A binder for this site on the head-to-tail adaptor of Dclasvirinae faces a mixed chemical problem. The helices expose leucine, alanine and tyrosine, which favor burial, beside charged and amide groups that need partners once water is displaced.

The target sequence: MASEADVQLFKTHLSGVDGIWEDSKISDTIDALGSVSKAVRAYWSEVVNTTYLLTDVSESGSSRNATIIYRNAMEQLQRWDGIIKEEDAKQEAETVGTVRFNRISRNFSS

The starting nanobody, numbered sequentially along its chain: QVQLVETGGGLVQPGGSLRLSCTASGFPLSLFSATWYRQAPGKQRELVAVIDSRGDSTNYTDSVRGRFTISRDNTKNMVYLQMNSLKPEDTAVYYCNVNSPLSWGQGTQVTVSS

Predicted structure:
Amino acid sequence: MASEADVQLFKTHLSGVDGIWEDSKISDTIDALGSVSKAVRAYWSEVVNTTYLLTDVSESGSSRNATIIYRNAMEQLQRWDGIIKEEDAKQEAETVGTVRFNRISRNFSS
Amino acid sequence: QVQLVETGGGLVQPGGSLRLSCTASGFPLSLFSATWYRQAPGKQRELVAVIDSRGDSTNYTDSVRGRFTISRDNTKNMVYLQMNSLKPEDTAVYYCNVNSPLSWGQGTQVTVSS
Repeated sequence: MASEADVQLFKTHLSGVDGIWEDSKISDTIDALGSVSKAVRAYWSEVVNTTYLLTDVSESGSSRNATIIYRNAMEQLQRWDGIIKEEDAKQEAETVGTVRFNRISRNFSS
Repeated sequence: QVQLVETGGGLVQPGGSLRLSCTASGFPLSLFSATWYRQAPGKQRELVAVIDSRGDSTNYTDSVRGRFTISRDNTKNMVYLQMNSLKPEDTAVYYCNVNSPLSWGQGTQVTVSS
């Protein structure tokens, strides 16, 4: 369940970004994806898709701004993929430390 | 855990038509833009079409523009790709995607052969 604190954390991660989502979409996305980190990644994925929707407009000075926005969004996707990977690994390490050895590689003992 | 299911592929003659469908159980596709990608044997996966979350804006790769139409029905949690005037070079596995997922589904095979 997305809290007001989760919504604020999302906004903090996007500080200085114009045109972020309304609070209801932020909350719904956190609920659907299960974490603030995944919701922030989803925002940047939508910037990538939105930029593609606009690409058939003129390649003038405004098109240069769209290119910069696209490149930044791709960089942010990579950054947030790394953050999510670290979060997933931390959760998996806690699980392994508690219970399971049979989840080790399928190349085990062959 | 978003799992997308693509259906509607098949074998069709050149000039024919197919309609692909995409849905996910338990996940509201309406939160995001949706894309169709395709991957032909030996080629990289390429973007085909994109539609915004409300269905107001679309764009297409040049090779399908005017022949393919992406659409959505958010009340049914569905995204579609209508493919007309199909050509042999459209032969590929087609994938639906929302929010650049962590994994790809199995896709749906489209084969255009005379």

Every structure and change in binding here comes from computer prediction, not laboratory measurement. Each variant alters the binder and is compared with the baseline, the best design so far.

Does T35R+I51Y reduce the binder's predicted affinity? Yes, sharply. The binder's Thr35 in CDR1 only grazes the target's Asn49, and its Ile51 in CDR2 has no lasting contact. With both enlarged, the variant cannot be placed reliably. Crowding is plausible, but neither substitution can be singled out.

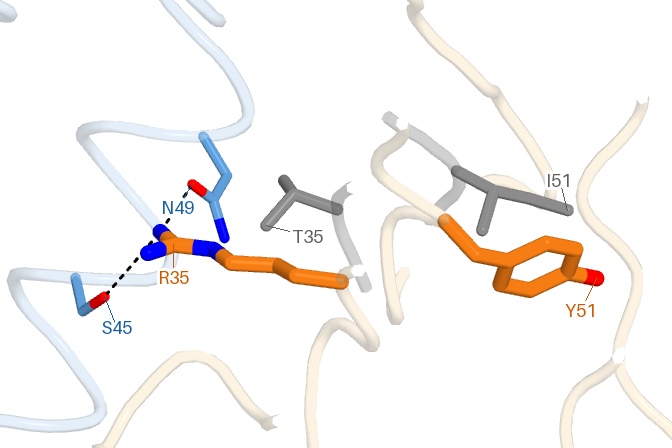
T35R+I51Y near the target's Ser45 and Asn49, with old side chains gray, new ones orange and target residues blue. These views use one predicted model apiece and draw its polar contacts as dashes; the text follows the consensus of the predictions, so the two can differ.

Is the S57R variant predicted to hold on as well as before? Yes, and even better. Ser57 in CDR2 rests against the target's Leu53. Arginine keeps that contact and adds a hydrogen bond to the same residue's backbone, so its reach probably helps. S57R enters the baseline.

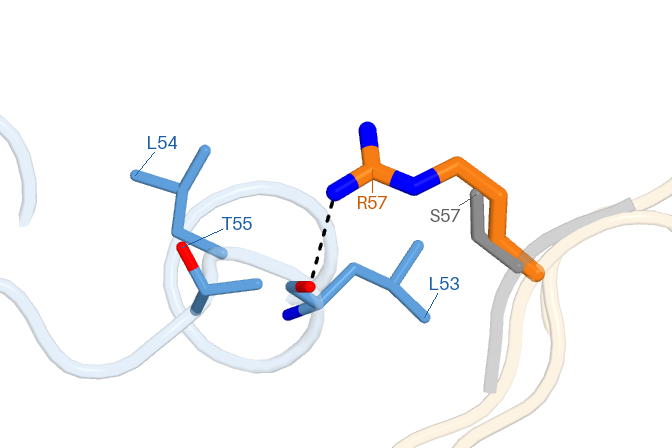
S57R with the target's Leu53, Leu54 and Thr55.

Which direction does predicted binding move with T35S? Downward. Serine brushes the target's Asn49 as threonine does, but the binder's Ser33 stops nestling against that asparagine. Threonine's methyl group may help support the surrounding fit.

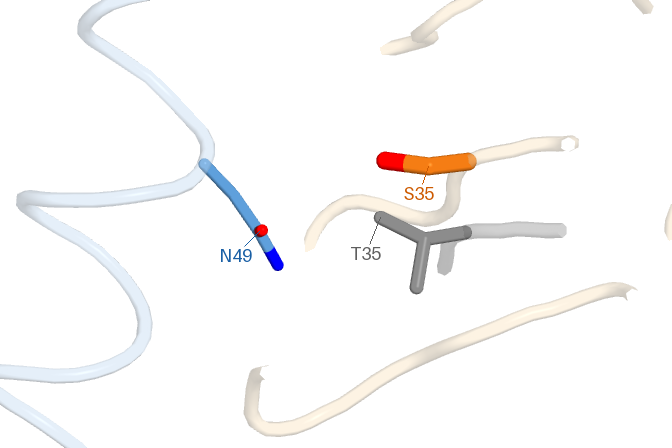
T35S beside the target's Asn49.

Would you expect a stronger or weaker binder from L31I? Much weaker, in the prediction. Either side chain at this CDR1 position lies against the target's Asp28, with a backbone hydrogen bond to Lys25. The contacts do not explain the loss, though branching nearer the backbone might strain the loop.

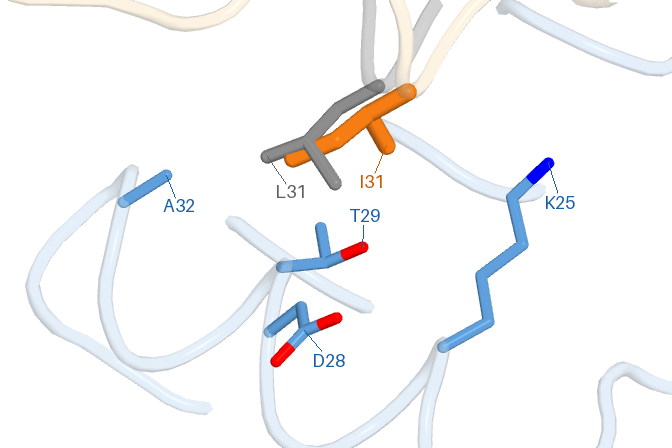
L31I with the target's Lys25, Asp28, Thr29 and Ala32.

What is the expected affinity change for S100Y? A decrease. Ser100 in CDR3 hydrogen-bonds through its backbone to the target's Arg41 and Ser45. Tyrosine trades those bonds for packing against the target's Lys38, Arg41 and Ile84. The binder's Asn99 gains contact with Ser45, while its Ser33 loses packing with Asn49. The added surface apparently cannot repay the lost bonds.

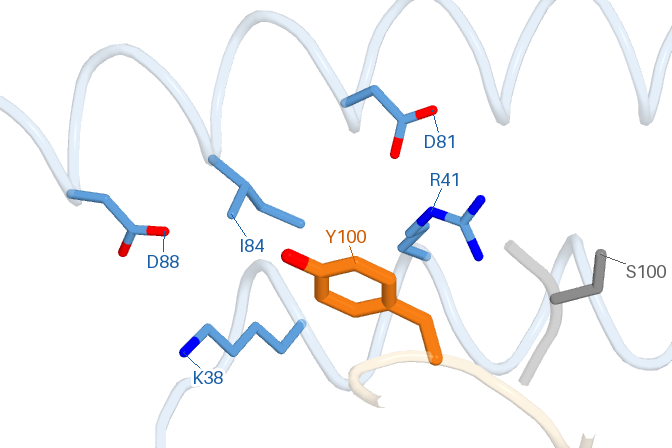
S100Y near the target's Lys38, Arg41 and Ile84, with the old binder laid onto the new pose.

Does T35V reduce the modelled affinity? No, it leaves it about as is. Valine lightly touches the target's Asn49 and now Tyr52 too. It has threonine's shape without the hydroxyl, suggesting that shape matters more here than hydrogen bonding. The baseline keeps threonine.

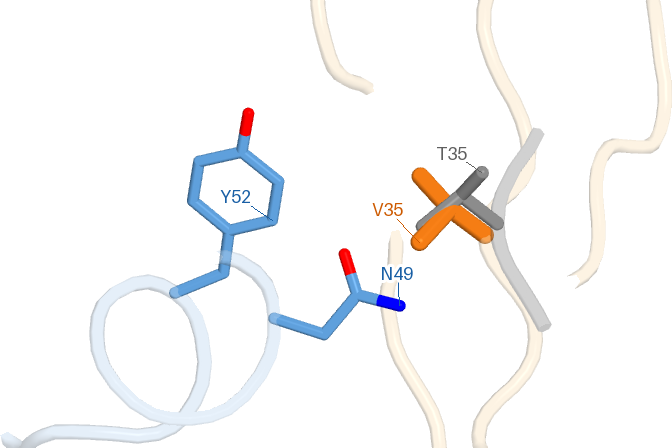
T35V with the target's Asn49 and Tyr52.

Does the D52W variant hold on as well as before? No, it is predicted to hold less well. Asp52 in CDR2 skims the target's Leu53, whereas tryptophan leans on the target's Thr50, and the binder shifts. New contacts form, including a hydrogen bond from its Asn99 to Glu46. But its Val50 leaves the target's Tyr52 and Leu53, and its Ser33 loses packing with Asn49. The large ring seems to displace a better fit.

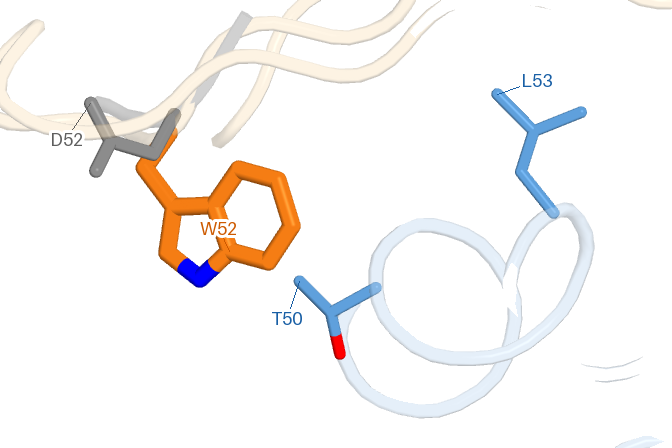
D52W with the target's Thr50 and Leu53.

Which way does computed binding move with S33K+P101L? Steeply downward. Ser33 in CDR1 hydrogen-bonds to the target's Glu46 and Asn49, and Pro101 in CDR3 lies against Arg41. The variant has no dependable pose. Lysine might seem a natural partner for glutamate, yet may be too long for this spot, though the proline's replacement could also be responsible.

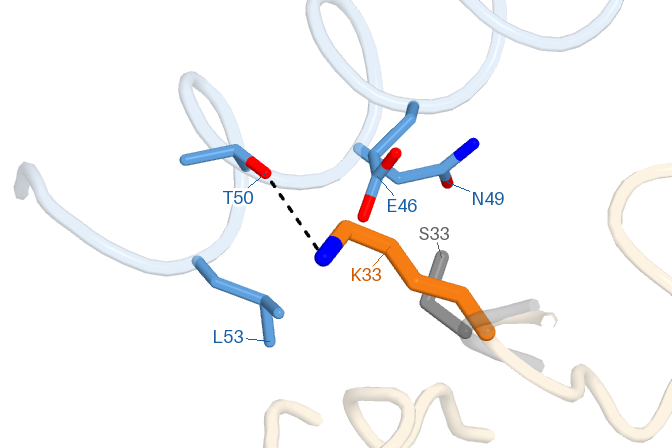
S33K with the target's Glu46, Asn49, Thr50 and Leu53.

Would you call N99L a stronger or weaker binder? Stronger, by prediction. Leucine at this CDR3 position keeps asparagine's backbone hydrogen bond to the target's Arg41 and its contact with Ala42, and also reaches Leu33. A hydrocarbon probably suits those nonpolar neighbors better than an amide. The gain comes despite the binder's Asp62 approaching the target's like-charged Asp56. N99L joins the baseline.

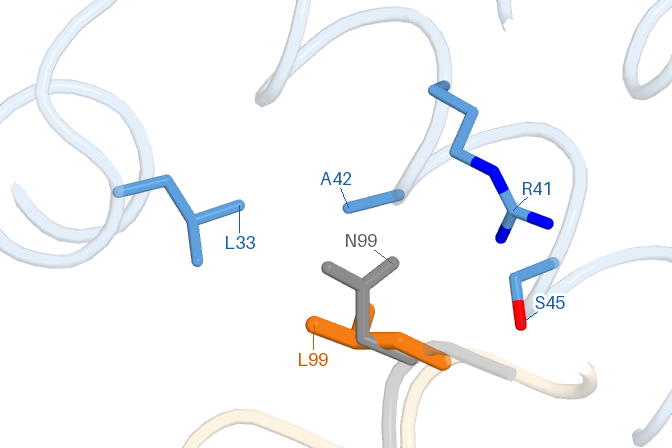
N99L with the target's Leu33, Arg41, Ala42 and Ser45.

What affinity change is expected for S30G? None to speak of. Neither serine nor glycine at this CDR1 position engages the target steadily, so there is little to lose. Serine stays.

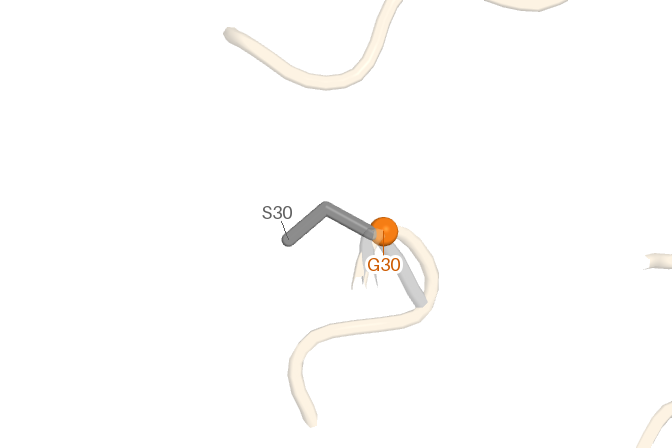
S30G, with no target residue close enough to draw.

Does A34V+P101R reduce predicted affinity? No, it raises it. The binder's Pro101 only grazes the target's Arg41 in this baseline, and neither Ala34 in CDR1 nor either new residue makes steady contact. Its Ser100 gains a hydrogen bond to the target's Ser45. Meanwhile its Phe32 loses Ala42, its Ser33 loses the bond to Asn49, and its Leu99 loses Leu33. The benefit may come indirectly through loop shape, and cannot be assigned to either substitution. Both are carried forward.

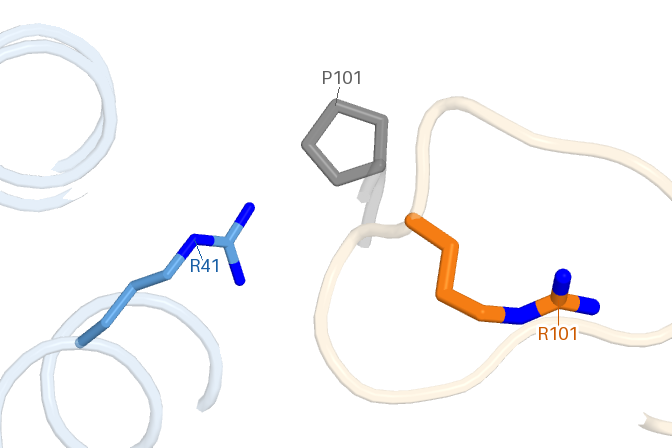
P101R near the target's Arg41.

Is F32N+D52V predicted to hold on as well as before? No, far less well. Phe32 in CDR1 spans the target's Thr29, Leu33 and Glu46, while the binder's Asp52 just touches Leu53. No trustworthy pose emerges for the variant. Losing the broad aromatic surface is a likely cause, but valine may contribute.

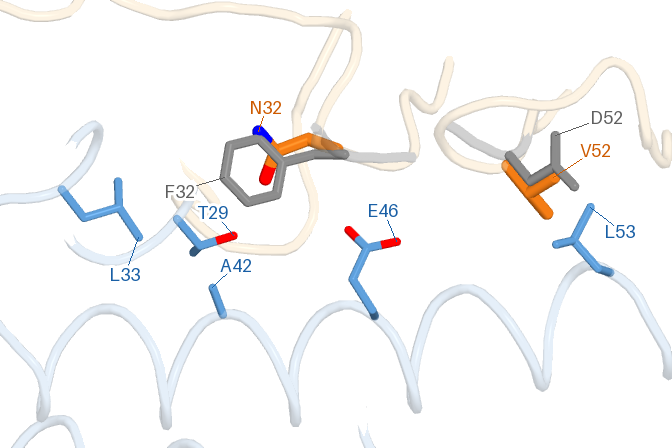
F32N+D52V laid onto the earlier pose, near the target's Thr29, Leu33, Glu46 and Leu53.

Where does modelled binding go with T35A? Downward. The binder's Thr35 now sits against the target's Tyr52, and alanine loses that contact, although the binder's Leu99 regains Leu33. With serine also worse and valine comparable, this position appears to prefer a compact, branched side chain.

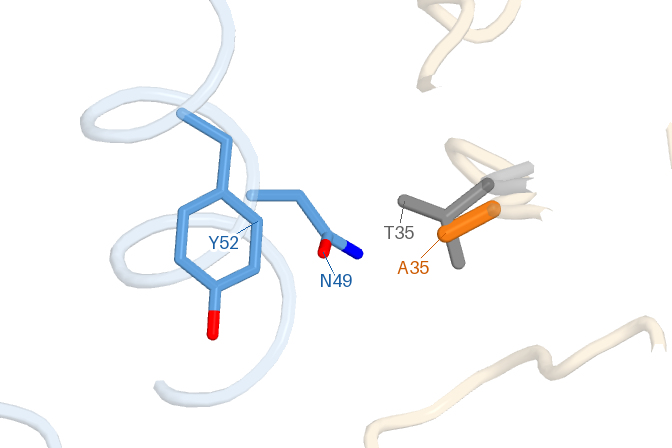
T35A with the target's Asn49 and Tyr52.

Would T58S make a stronger or weaker binder? Neither; the prediction is comparable to before. Threonine and serine at this CDR2 position both merely brush the target's Leu53, so the methyl group seems dispensable. The baseline stands.

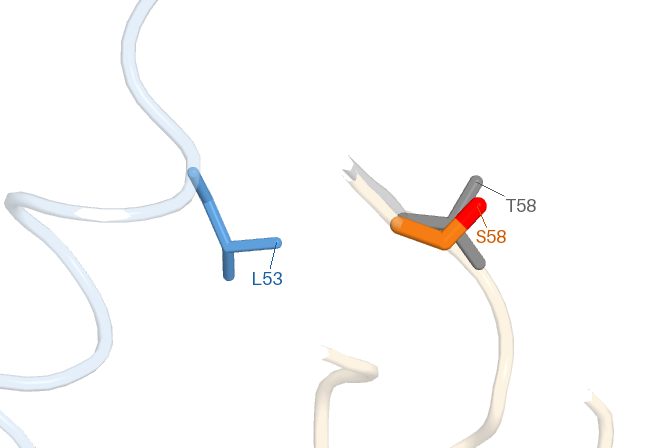
T58S beside the target's Leu53.

What is the expected affinity change for T58I? Essentially none. Isoleucine makes the same glancing contact with the target's Leu53. Extra hydrocarbon presumably earns little where it is scarcely buried, and threonine remains.

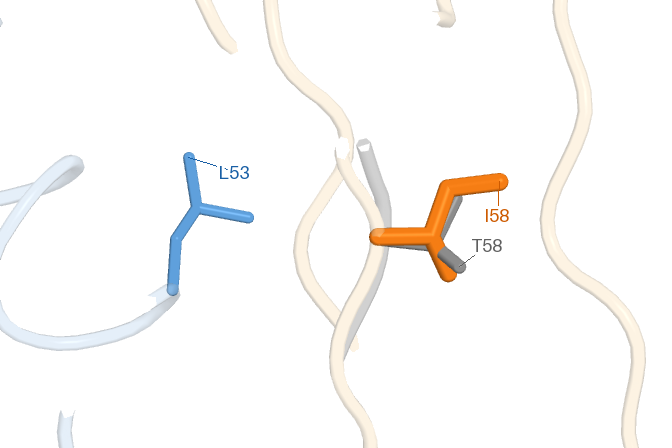
T58I beside the target's Leu53.

Does N59R reduce the computed affinity? Yes, it does. Asn59 in CDR2 hydrogen-bonds to the backbone of the target's Tyr52 and rests on Leu53. Arginine keeps both, adding packing with Tyr52 and Asp56 and a salt bridge to the latter. The binder's Ser33 even recovers its bond to Asn49. These gains leave the decline unexplained, and show that more contacts need not mean a better design.

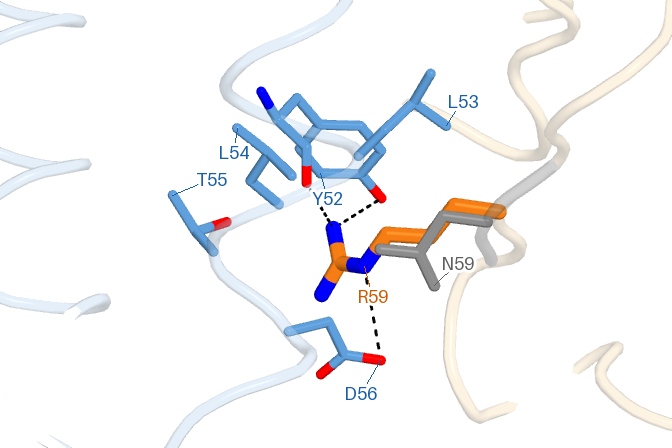
N59R with the target's Tyr52, Leu53 and Asp56.

Does S33E+T58N hold on as well as the baseline? No, its predicted grip is far weaker. Glutamate at binder position 33 bonds to the target's Asn49 but forfeits serine's hydrogen bonds to Glu46, while Asn58 loses threonine's faint touch on Leu53. The binder shifts: its Leu47 gains Leu53, but its Phe27, Phe32 and Val50 lose Leu33, Glu46 and Tyr52, respectively. Repulsion between the glutamates is a reasonable suspect, since position 58 tolerates other changes, but the pairing prevents certainty.

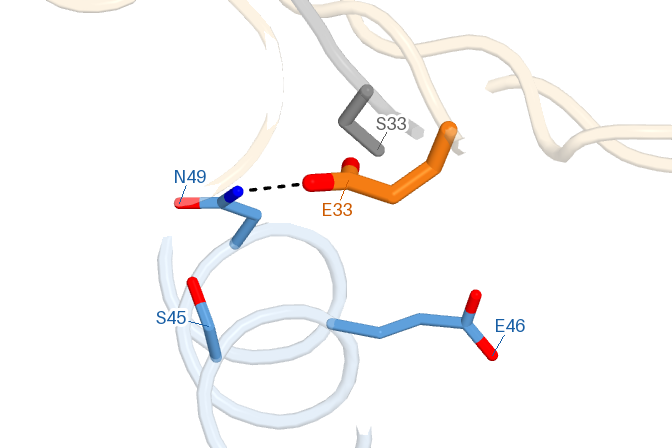
S33E with the target's Ser45, Glu46 and Asn49.

Which direction does predicted binding move with F32P+N59A? Downward. Proline at binder position 32 exchanges phenylalanine's broad contact for a light touch on the target's Glu46. Alanine at 59 meets the target's Leu53 and Asp56 but cannot bond to the Tyr52 backbone. Nearby contacts rearrange, with new hydrogen bonds from the binder's Ser33 to Asn49 and its Leu99 to Ser45. Either substitution could account for the decline.

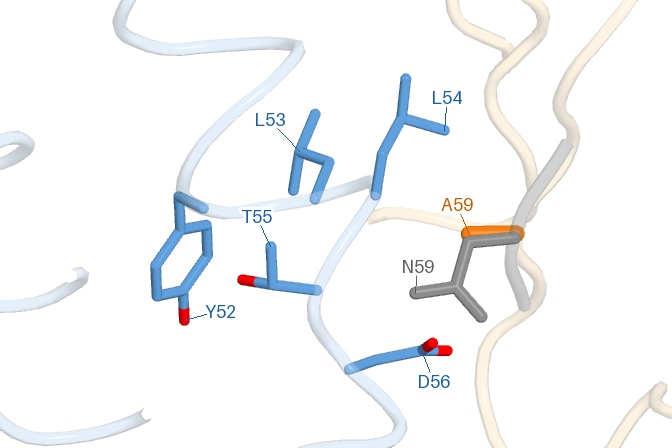
N59A with the target's Tyr52, Leu53 and Asp56.

The best design overall carries A34V+S57R+N99L+P101R, and is predicted to bind far better than the start, with a confidently modelled interface.

Its sequence: QVQLVETGGGLVQPGGSLRLSCTASGFPLSLFSVTWYRQAPGKQRELVAVIDSRGDRTNYTDSVRGRFTISRDNTKNMVYLQMNSLKPEDTAVYYCNVLSRLSWGQGTQVTVSS

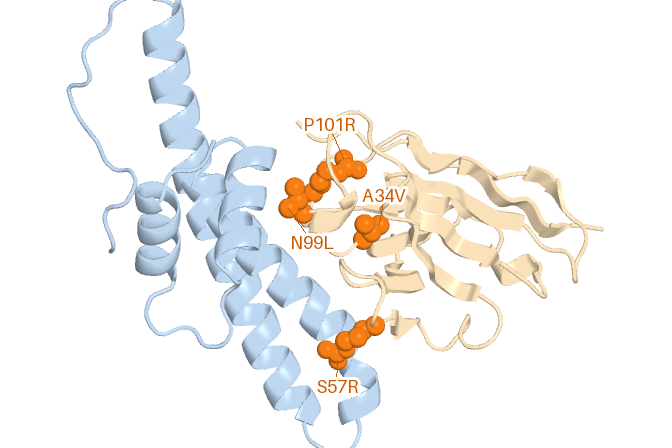
The final complex, target pale blue and binder pale orange, with side chains that differ from the start as orange spheres.

What does this target want? In CDR1, the predictions favor keeping leucine at 31 against the target's Asp28, a small hydrogen-bonding serine at 33 facing Glu46, and threonine or valine at 35 near Tyr52. Phe27, Pro28 and Phe32 cover the target's stretch from Thr29 to Leu33, although the case for Phe32, like that for Ser33, rests on paired substitutions.

Around the target's Tyr52 and Leu53, the favored binder offers nonpolar Leu47 and Val50, Asn59 for a backbone hydrogen bond, and Arg57, whose own added bond does not persist in the final model. Its framework Arg65 pairs with the target's Asp56. In CDR3, the predictions favor leucine at 99 against Ala42 and serine at 100 bonding to Arg41 and Ser45, with Val34 and Arg101 retained as a pair.

Binder positions 30 and 58 appear forgiving. The predictions discourage large rings at 52 and 100, isoleucine at 31, shrinking 35, arginine at 59 and, less certainly, long charged side chains at 33 or 35.